# Reshaping an antibody Fv against a SnoaL-like protein

The target was a SnoaL-like domain-containing protein from Allokutzneria, possibly one domain of a longer chain.

Target sequence: MAAEKKNFTVEVWADFWKDPLAATGGETVLADDIVGHWPGDPEPVRGLRDYTARIQRLLTEMPTLRLELLSHATSGDAVFLHYVARGTGVDGPFETQGMDRLTLRDGLVVENLIRYDEAVFTRALGRS

Starting Fv: VH: QVQLQQSRAELARPGASVKMSCKASGYSSNGDIMQWVKQRPGQALEWIGYILPENGYTKNNQKFKDKATLTADKSSSTAYMQLSSLTSDDSAVYYCARTRGRNIYWGQGTTLTVSS VL: DIVLTQSPAILSVTPGDSVSLSCRASQSVRTPLHWYQQRSHESPRLLITYANELASGIPSRFSGNGSGTDFTLNINSVETEDFGMYFCQQFDLFYHTFGGGTKLEIK

Computed backbone of the complex, before any changes:
Amino acid sequence: MAAEKKNFTVEVWADFWKDPLAATGGETVLADDIVGHWPGDPEPVRGLRDYTARIQRLLTEMPTLRLELLSHATSGDAVFLHYVARGTGVDGPFETQGMDRLTLRDGLVVENLIRYDEAVFTRALGRS
Amino acid sequence: QVQLQQSRAELARPGASVKMSCKASGYSSNGDIMQWVKQRPGQALEWIGYILPENGYTKNNQKFKDKATLTADKSSSTAYMQLSSLTSDDSAVYYCARTRGRNIYWGQGTTLTVSS
Amino acid sequence: DIVLTQSPAILSVTPGDSVSLSCRASQSVRTPLHWYQQRSHESPRLLITYANELASGIPSRFSGNGSGTDFTLNINSVETEDFGMYFCQQFDLFYHTFGGGTKLEIK
Repeated sequence: MAAEKKNFTVEVWADFWKDPLAATGGETVLADDIVGHWPGDPEPVRGLRDYTARIQRLLTEMPTLRLELLSHATSGDAVFLHYVARGTGVDGPFETQGMDRLTLRDGLVVENLIRYDEAVFTRALGRS
Repeated sequence: QVQLQQSRAELARPGASVKMSCKASGYSSNGDIMQWVKQRPGQALEWIGYILPENGYTKNNQKFKDKATLTADKSSSTAYMQLSSLTSDDSAVYYCARTRGRNIYWGQGTTLTVSS
Repeated sequence: DIVLTQSPAILSVTPGDSVSLSCRASQSVRTPLHWYQQRSHESPRLLITYANELASGIPSRFSGNGSGTDFTLNINSVETEDFGMYFCQQFDLFYHTFGGGTKLEIK
């Protein structure tokens, strides 16, 4: 049974990424037609099911991943989130900074442009 | 390479509890999950659950929620599974498996025999 | 929950034959699907990760393909050491299921 949609807030984003394995209801702020743009992906990820699966894959490969919000700004329908990503990779703890640019429509996230240093994650996962 | 050493075979009576261990050696991260899997003789593998040793987070197959309790000791790189209220259906080989990035490493298995 | 159905249950072949083992999901699989070999009285051995990635130390005669609901493990020119059980698994932190297995046996 799908949960009722709720308006996005920066606090919802921050609370989810503080403990993503324990989080519930995170998709309730996402539009069903959301599009996600991950660095290194040749095509955007389209639709809520595939978007959620992409995040689940990330968390499966890096279950310790946490994002801490450093700053944010709003410009029109865009919300810019500046964060530090931390986790424990094959060679120990790592951290890197990243940015999400969210686009909102009627209070729901319809697009996420994600930018972080993919090479840090590749190294942390033990991939060459 | 990560190596997983599981505890010795167990013999138990119905109604008892047992606690098995799985120790990781070689370079291993507490950020890697440890899975537990059951296999009855001649049957398929059955997923029990996993633990993330870094913070103790666990998730169990609903079938095993009241049967299996997963814990870990970060300082010794050892994961544990306790099986409670044993019945003959619990007689099986139990494997631990550690996922590291895209690789999965398996222990040798612990055989549990439950007989009256 | 997703059910993985492997077919055939038993596949009898002569060494040197090339074979394909099927794993079919009840719903589209968007996350990792793995293949394992298990010889009698041994722990499972990882062959293929993420449907098509060969695991470390696995001979190139093994390959995997497929997406969505239909996945295949291919063994090119079966060797005598290849006989045993083969399982598919869907595993991520959110989906955790094994197929019932295919026994590869000598004809």

The site centred on the helix running from R49 to E61 and the loop after it, flanked by L21, T88 and the C-terminal tail. Binder residues are marked HC (heavy chain) or LC (light chain), numbered sequentially along each; unmarked residues are the target's. All structures and binding changes were predicted, not measured. Each candidate was built on and compared with the reference, the best design so far.

## LC Y50D/L93F

LC Y50D/L93F cut predicted affinity sharply, and no reliable pose emerged. LC Y50 had lain against R57 and hydrogen-bonded to E61, while LC L93 had nestled among L21, T60 and P63. An aspartate near E61 or an oversized ring could each have been responsible.

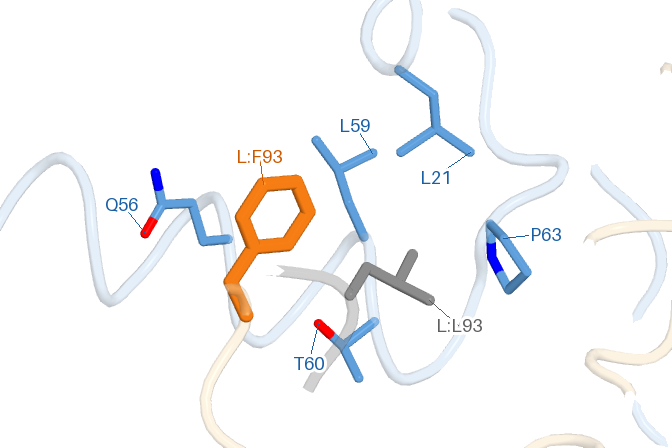
LC L93F near L21, T60 and P63, with the old side chain gray, the new one orange and target residues blue. Here and below, any dashes link polar atoms that lie close in one sampled model; a bond that most other predictions lack is treated as absent in the text.

## HC N55D/G101N, LC D92K

The affinity computed for HC N55D/G101N with LC D92K fell far below the reference's. HC N55 and HC G101 had only grazed R66 and L125, and LC D92 had rested on T60. Without a dependable pose, the cause stayed unclear.

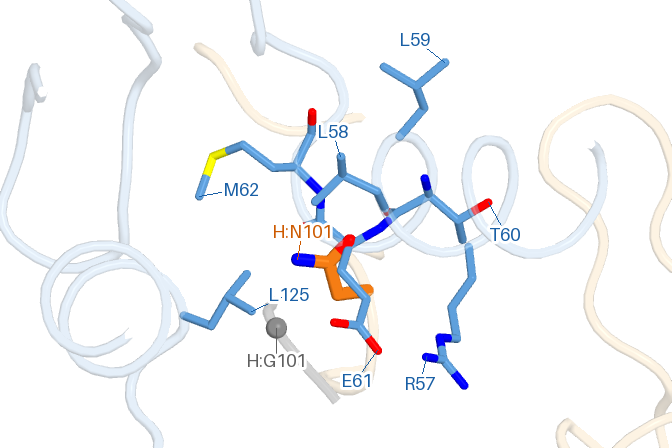
HC G101N laid onto the earlier pose, near E61 and L125.

## HC G31A/G101A

In the model, HC G31A/G101A strengthened the interface, and this candidate became the reference. HC A31 settled against T88, which glycine had merely brushed, while HC A101 found no lasting contact. The methyl groups may have filled a small gap or steadied the loops.

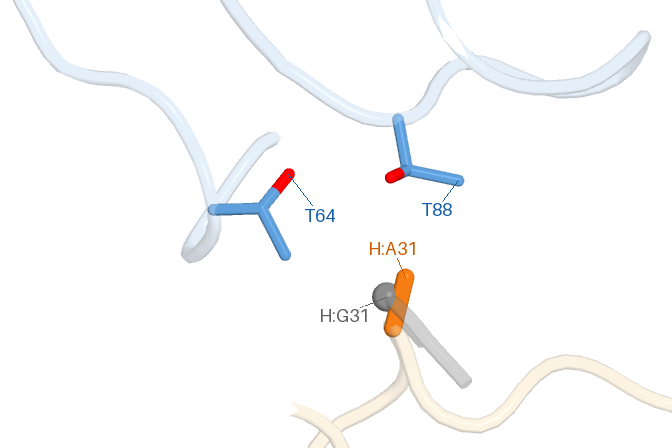
HC G31A beside T64 and T88.

## HC L52R/Y57R, LC L93Q

With HC L52R/Y57R and LC L93Q, predicted engagement was far worse, with no credible pose. HC L52 had covered P63 and T64, HC Y57 had covered L21 and A22, and LC L93 had bridged L21 and P63. This largely nonpolar patch probably suited charged and polar replacements poorly.

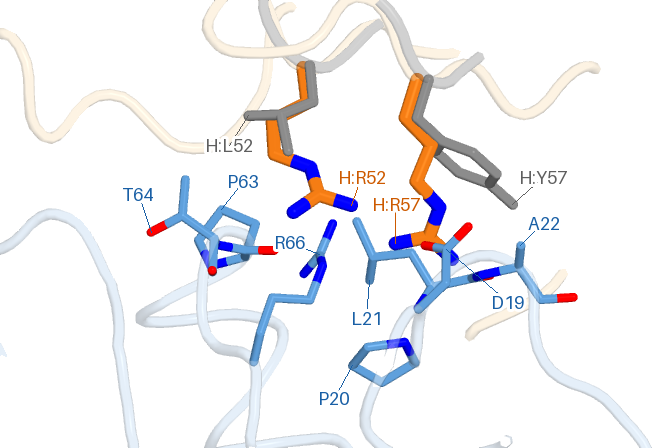
HC L52R/Y57R laid onto the earlier pose, near L21, A22, P63 and T64.

## HC E54D, LC F94Y

HC E54D with LC F94Y gave weaker computed binding. The shorter acid still reached T64, but LC Y94 kept only Q56, losing the phenylalanine's contact with L59. LC L93 also left P63, though LC F91 gained T60. The hydroxyl may have fitted badly beside L59.

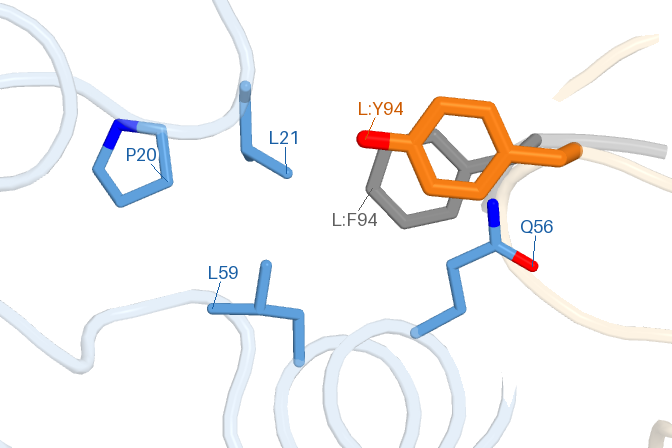
LC F94Y near Q56 and L59.

## HC S29Q, LC R30W/L93N

Carrying HC S29Q and LC R30W/L93N, the Fv was expected to hold its affinity roughly steady, so the reference stood. The pose shifted. LC W30 lay on R49 and T52, giving up the arginine's salt bridge to D50, and LC N93 exchanged leucine's packing for a backbone hydrogen bond to Q56. HC Q29 made no stable contact. A new salt bridge from LC E53 to R57 perhaps compensated.

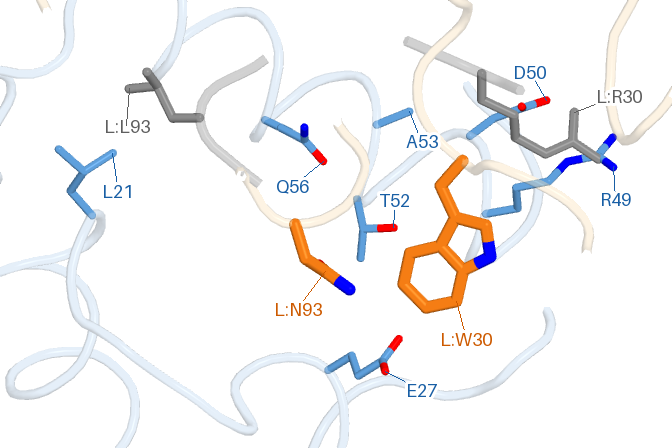
LC R30W/L93N near R49, D50, T52 and Q56.

## HC I33L, LC F94Q

HC I33L with LC F94Q raised predicted affinity and was carried forward. HC L33 stayed on P63, while LC Q94 released Q56 and L59 without finding a steady partner. HC L52 gained L21 and LC F91 gained T60, although LC D92 and LC L93 lost contacts. The benefit may have come from repacking around the swaps.

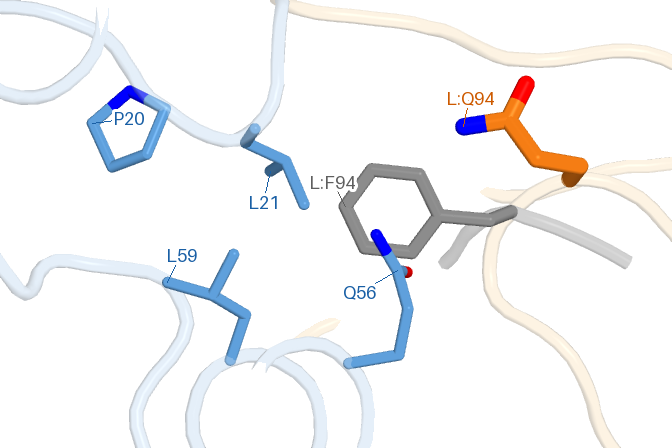
LC F94Q near L21, Q56 and L59.

## LC Y50N/L93E

Modelled affinity for LC Y50N/L93E trailed the reference badly, and no convincing pose was found. The ring against R57 was gone, and a carboxylate replaced the leucine lying among L21, Q56, L59 and T60. Burying a charge there would plausibly be costly.

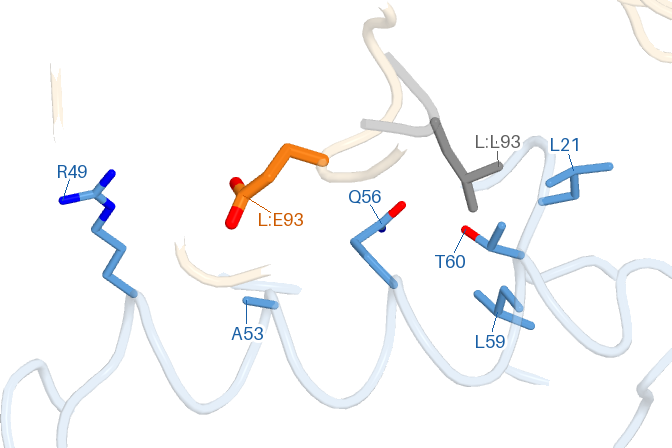
LC L93E laid onto the earlier pose, near L21, Q56, L59 and T60.

## HC L33R, LC Q27E

HC L33R with LC Q27E greatly weakened the modelled interface. HC R33 abandoned P63 for T60, hydrogen-bonding to its backbone, while HC L52 lost L21 and T64 and HC Y57 lost A22. LC position 27 had hardly touched R49, so the arginine disturbing its neighbours seemed the likelier cause.

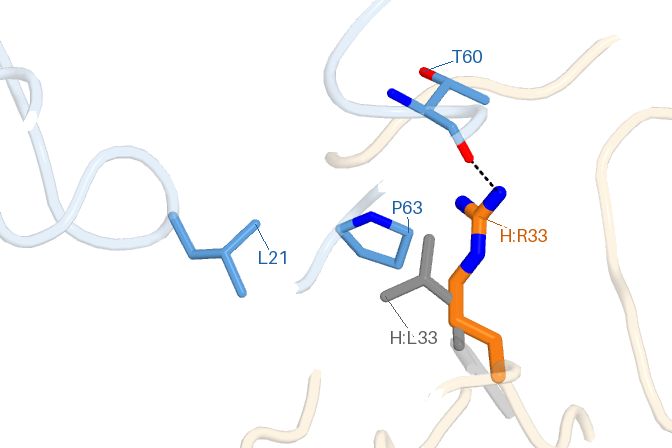
HC L33R near L21, T60 and P63.

## HC A31G/A101G/R102K

With HC A31G/A101G/R102K, the target was predicted to be held less well. Restoring the glycines loosened the contact with T88. HC K102 lost the arginine's salt bridge to E61 yet stayed near the positive R57, apparently keeping the charge's cost without its reward.

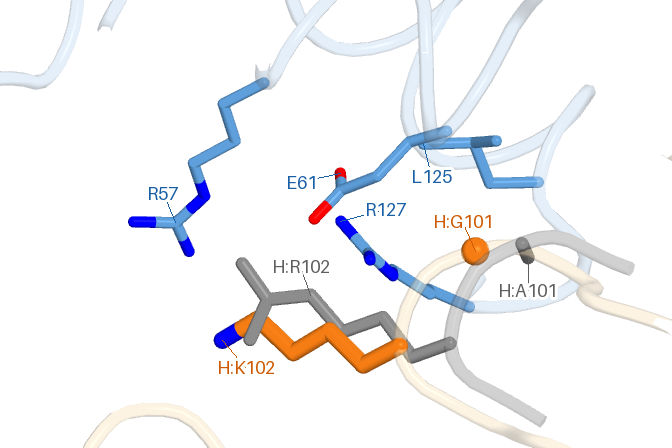
HC R102K/A101G near R57, E61, L125 and R127.

## LC Q27E/Y50E

Computed binding for LC Q27E/Y50E was about unchanged, and the swaps were not kept. LC E50 replaced the tyrosine's contacts with R57 and E61 by a salt bridge to R57, seemingly an even trade. LC E27 remained peripheral, which pointed further toward HC L33R in the earlier loss.

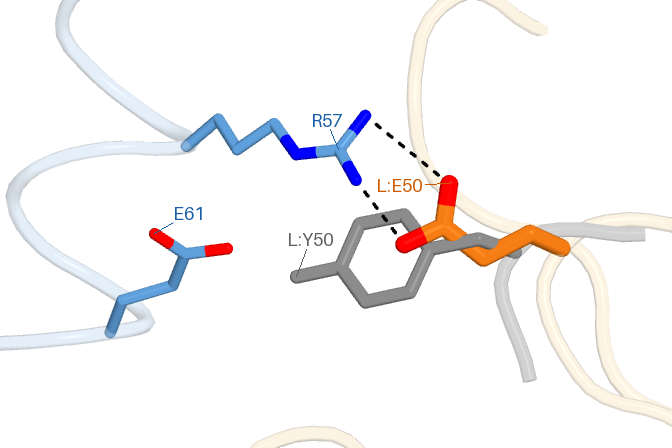
LC Y50E beside R57 and E61.

## HC L52Y, LC L93V

HC L52Y with LC L93V was expected to lower affinity steeply, and yielded no trustworthy pose. Both leucines had touched L21, with HC L52 also covering P63 and T64. Tyrosine may have been too bulky or valine too short, suggesting that shape mattered as well as hydrophobicity.

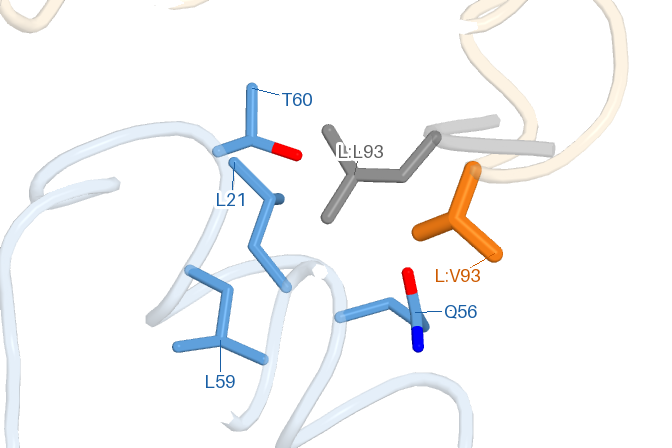
LC L93V laid onto the earlier pose, near L21, Q56, L59 and T60.

## HC R100G/R102L, LC R30T

HC R100G/R102L with LC R30T increased predicted affinity and became the reference. Salt bridges to E61 and D50 disappeared, as did the contact of HC R100 with V90. But HC R102 had sat near R57 and R127, and LC R30 near R49, so removing repulsion probably outweighed those losses. LC T30 rested on R49, and HC A101 now met E61 and made a backbone hydrogen bond to R127.

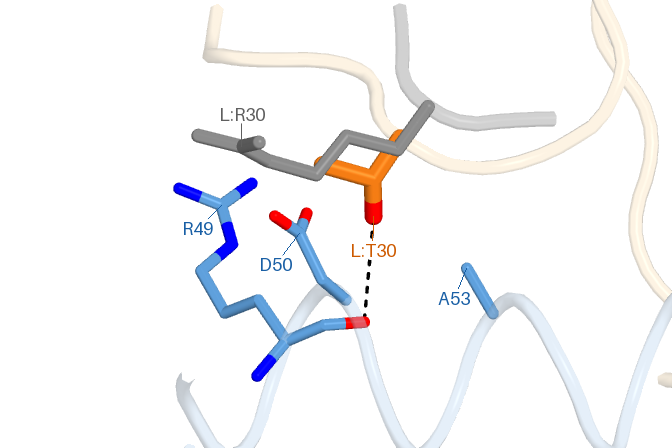
LC R30T near R49, D50 and A53.

## HC L102F, LC T30A

HC L102F with LC T30A left the modelled interface about as strong, and neither was retained. HC F102 leaned on G126 and R127, which leucine had only skimmed, and LC A30 still touched R49. HC S28 lost V90, so the extra ring contact brought no net benefit.

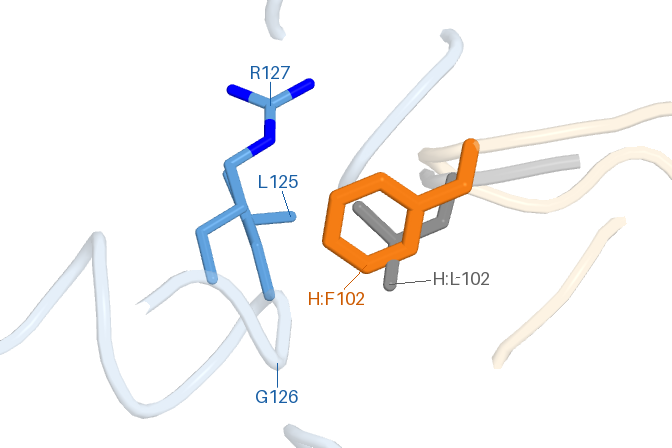
HC L102F beside L125, G126 and R127.

## HC T99I, LC P32L

With HC T99I and LC P32L, predicted engagement improved, giving a new reference. LC L32 reached A53 and Q56, where proline had made no steady contact, while HC I99 stayed marginal to T60. LC T30 gained A53 and LC D92 gained Q56, though HC Y57 lost its hydrogen bond to the L21 backbone. Fuller coverage of the helix was the likely advantage.

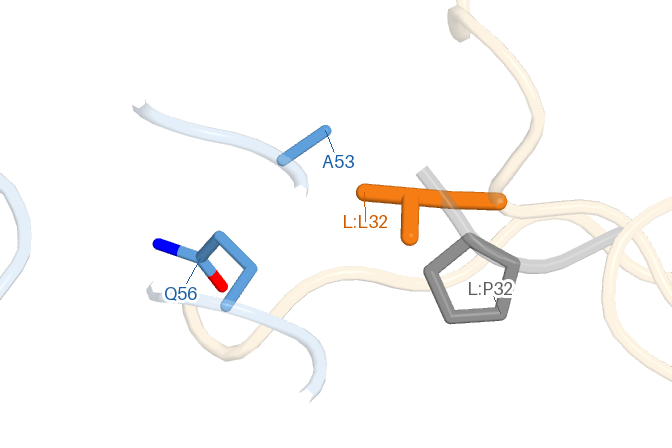
LC P32L beside A53 and Q56.

## HC A31F/L52V, LC L32Y

Binding was computed to be far weaker for HC A31F/L52V with LC L32Y. HC F31 spread from T88 to V90, and LC Y32 hydrogen-bonded to the backbone of A53 and R57. However, HC V52 kept only P63, and LC Q94 lost the hydrogen bonds it had by then formed with T24. The rings may have displaced better contacts.

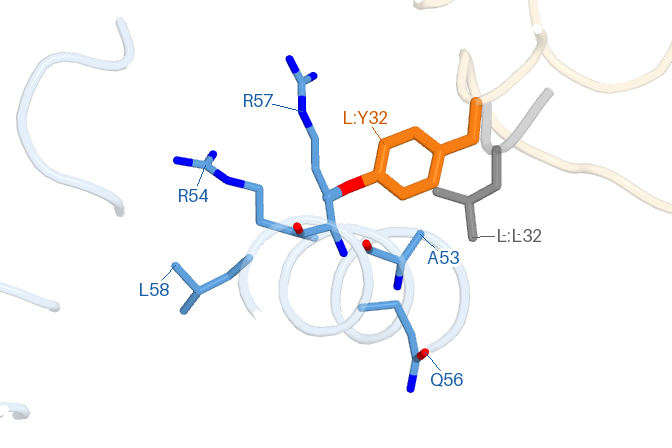
LC L32Y near A53, Q56 and R57.

## HC D32L, LC L93M

HC D32L with LC L93M was expected to reduce affinity. HC L32 remained at the fringe of P63. LC M93 kept most of leucine's neighbours but lost T24 and the backbone hydrogen bond to Q56, and LC Q94 again let go of T24. Methionine perhaps supported this loop less well.

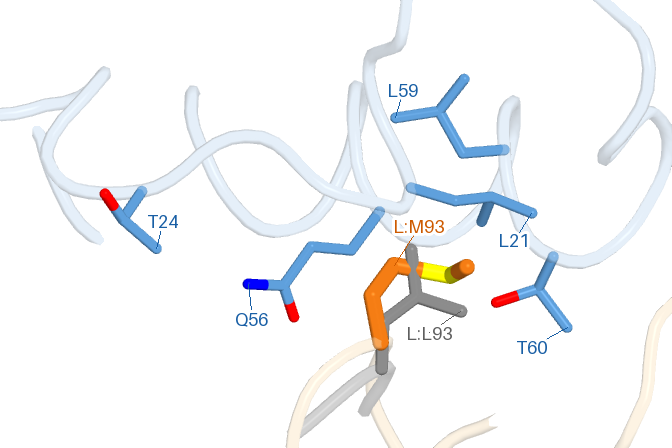
LC L93M among L21, T24, Q56, L59 and T60.

## The resulting Fv

The best design carried HC G31A/I33L/T99I/R100G/G101A/R102L and LC R30T/P32L/F94Q. It was predicted to bind far better than the start, with a confidently modelled interface.

Final Fv: VH: QVQLQQSRAELARPGASVKMSCKASGYSSNADLMQWVKQRPGQALEWIGYILPENGYTKNNQKFKDKATLTADKSSSTAYMQLSSLTSDDSAVYYCARIGALNIYWGQGTTLTVSS VL: DIVLTQSPAILSVTPGDSVSLSCRASQSVTTLLHWYQQRSHESPRLLITYANELASGIPSRFSGNGSGTDFTLNINSVETEDFGMYFCQQFDLQYHTFGGGTKLEIK

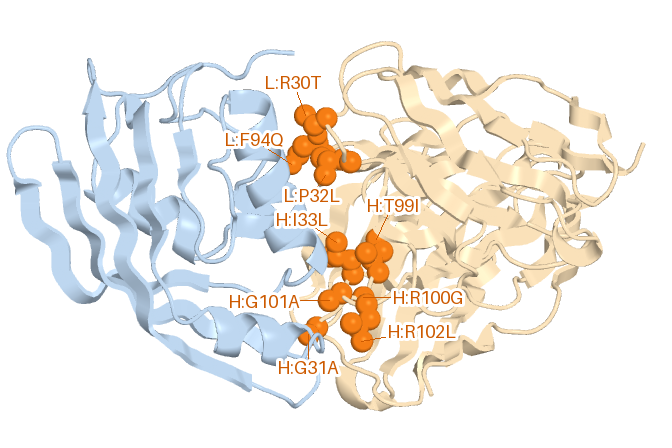
The final complex, with the target pale blue, the binder pale orange and side chains changed from the start as orange spheres.

## What this target wants

The predictions favored a closely fitted, largely nonpolar centre: LC L93 against L21, L59 and T60, HC L33 and HC L52 over P63, and HC Y57 on L21 and A22. Every candidate altering HC L52 fared far worse, and only one altering LC L93 broke even, with asparagine and a shifted pose. Swaps always came in groups, so individual preferences remain inferences.

Around that centre, the models favored leucine at LC 32 against A53 and Q56, alanine at HC 31 and HC 101, and glutamine at LC 94 for hydrogen bonding to T24. R57 accepted either tyrosine or glutamate at LC 50, and paired with LC E53.

Near R49, R57 and R127, uncharged side chains at LC 30 and HC 102 were favored, even at the price of salt bridges. The things to avoid were positive charge beside those arginines, any charge in the nonpolar centre, and large rings where leucine already fitted.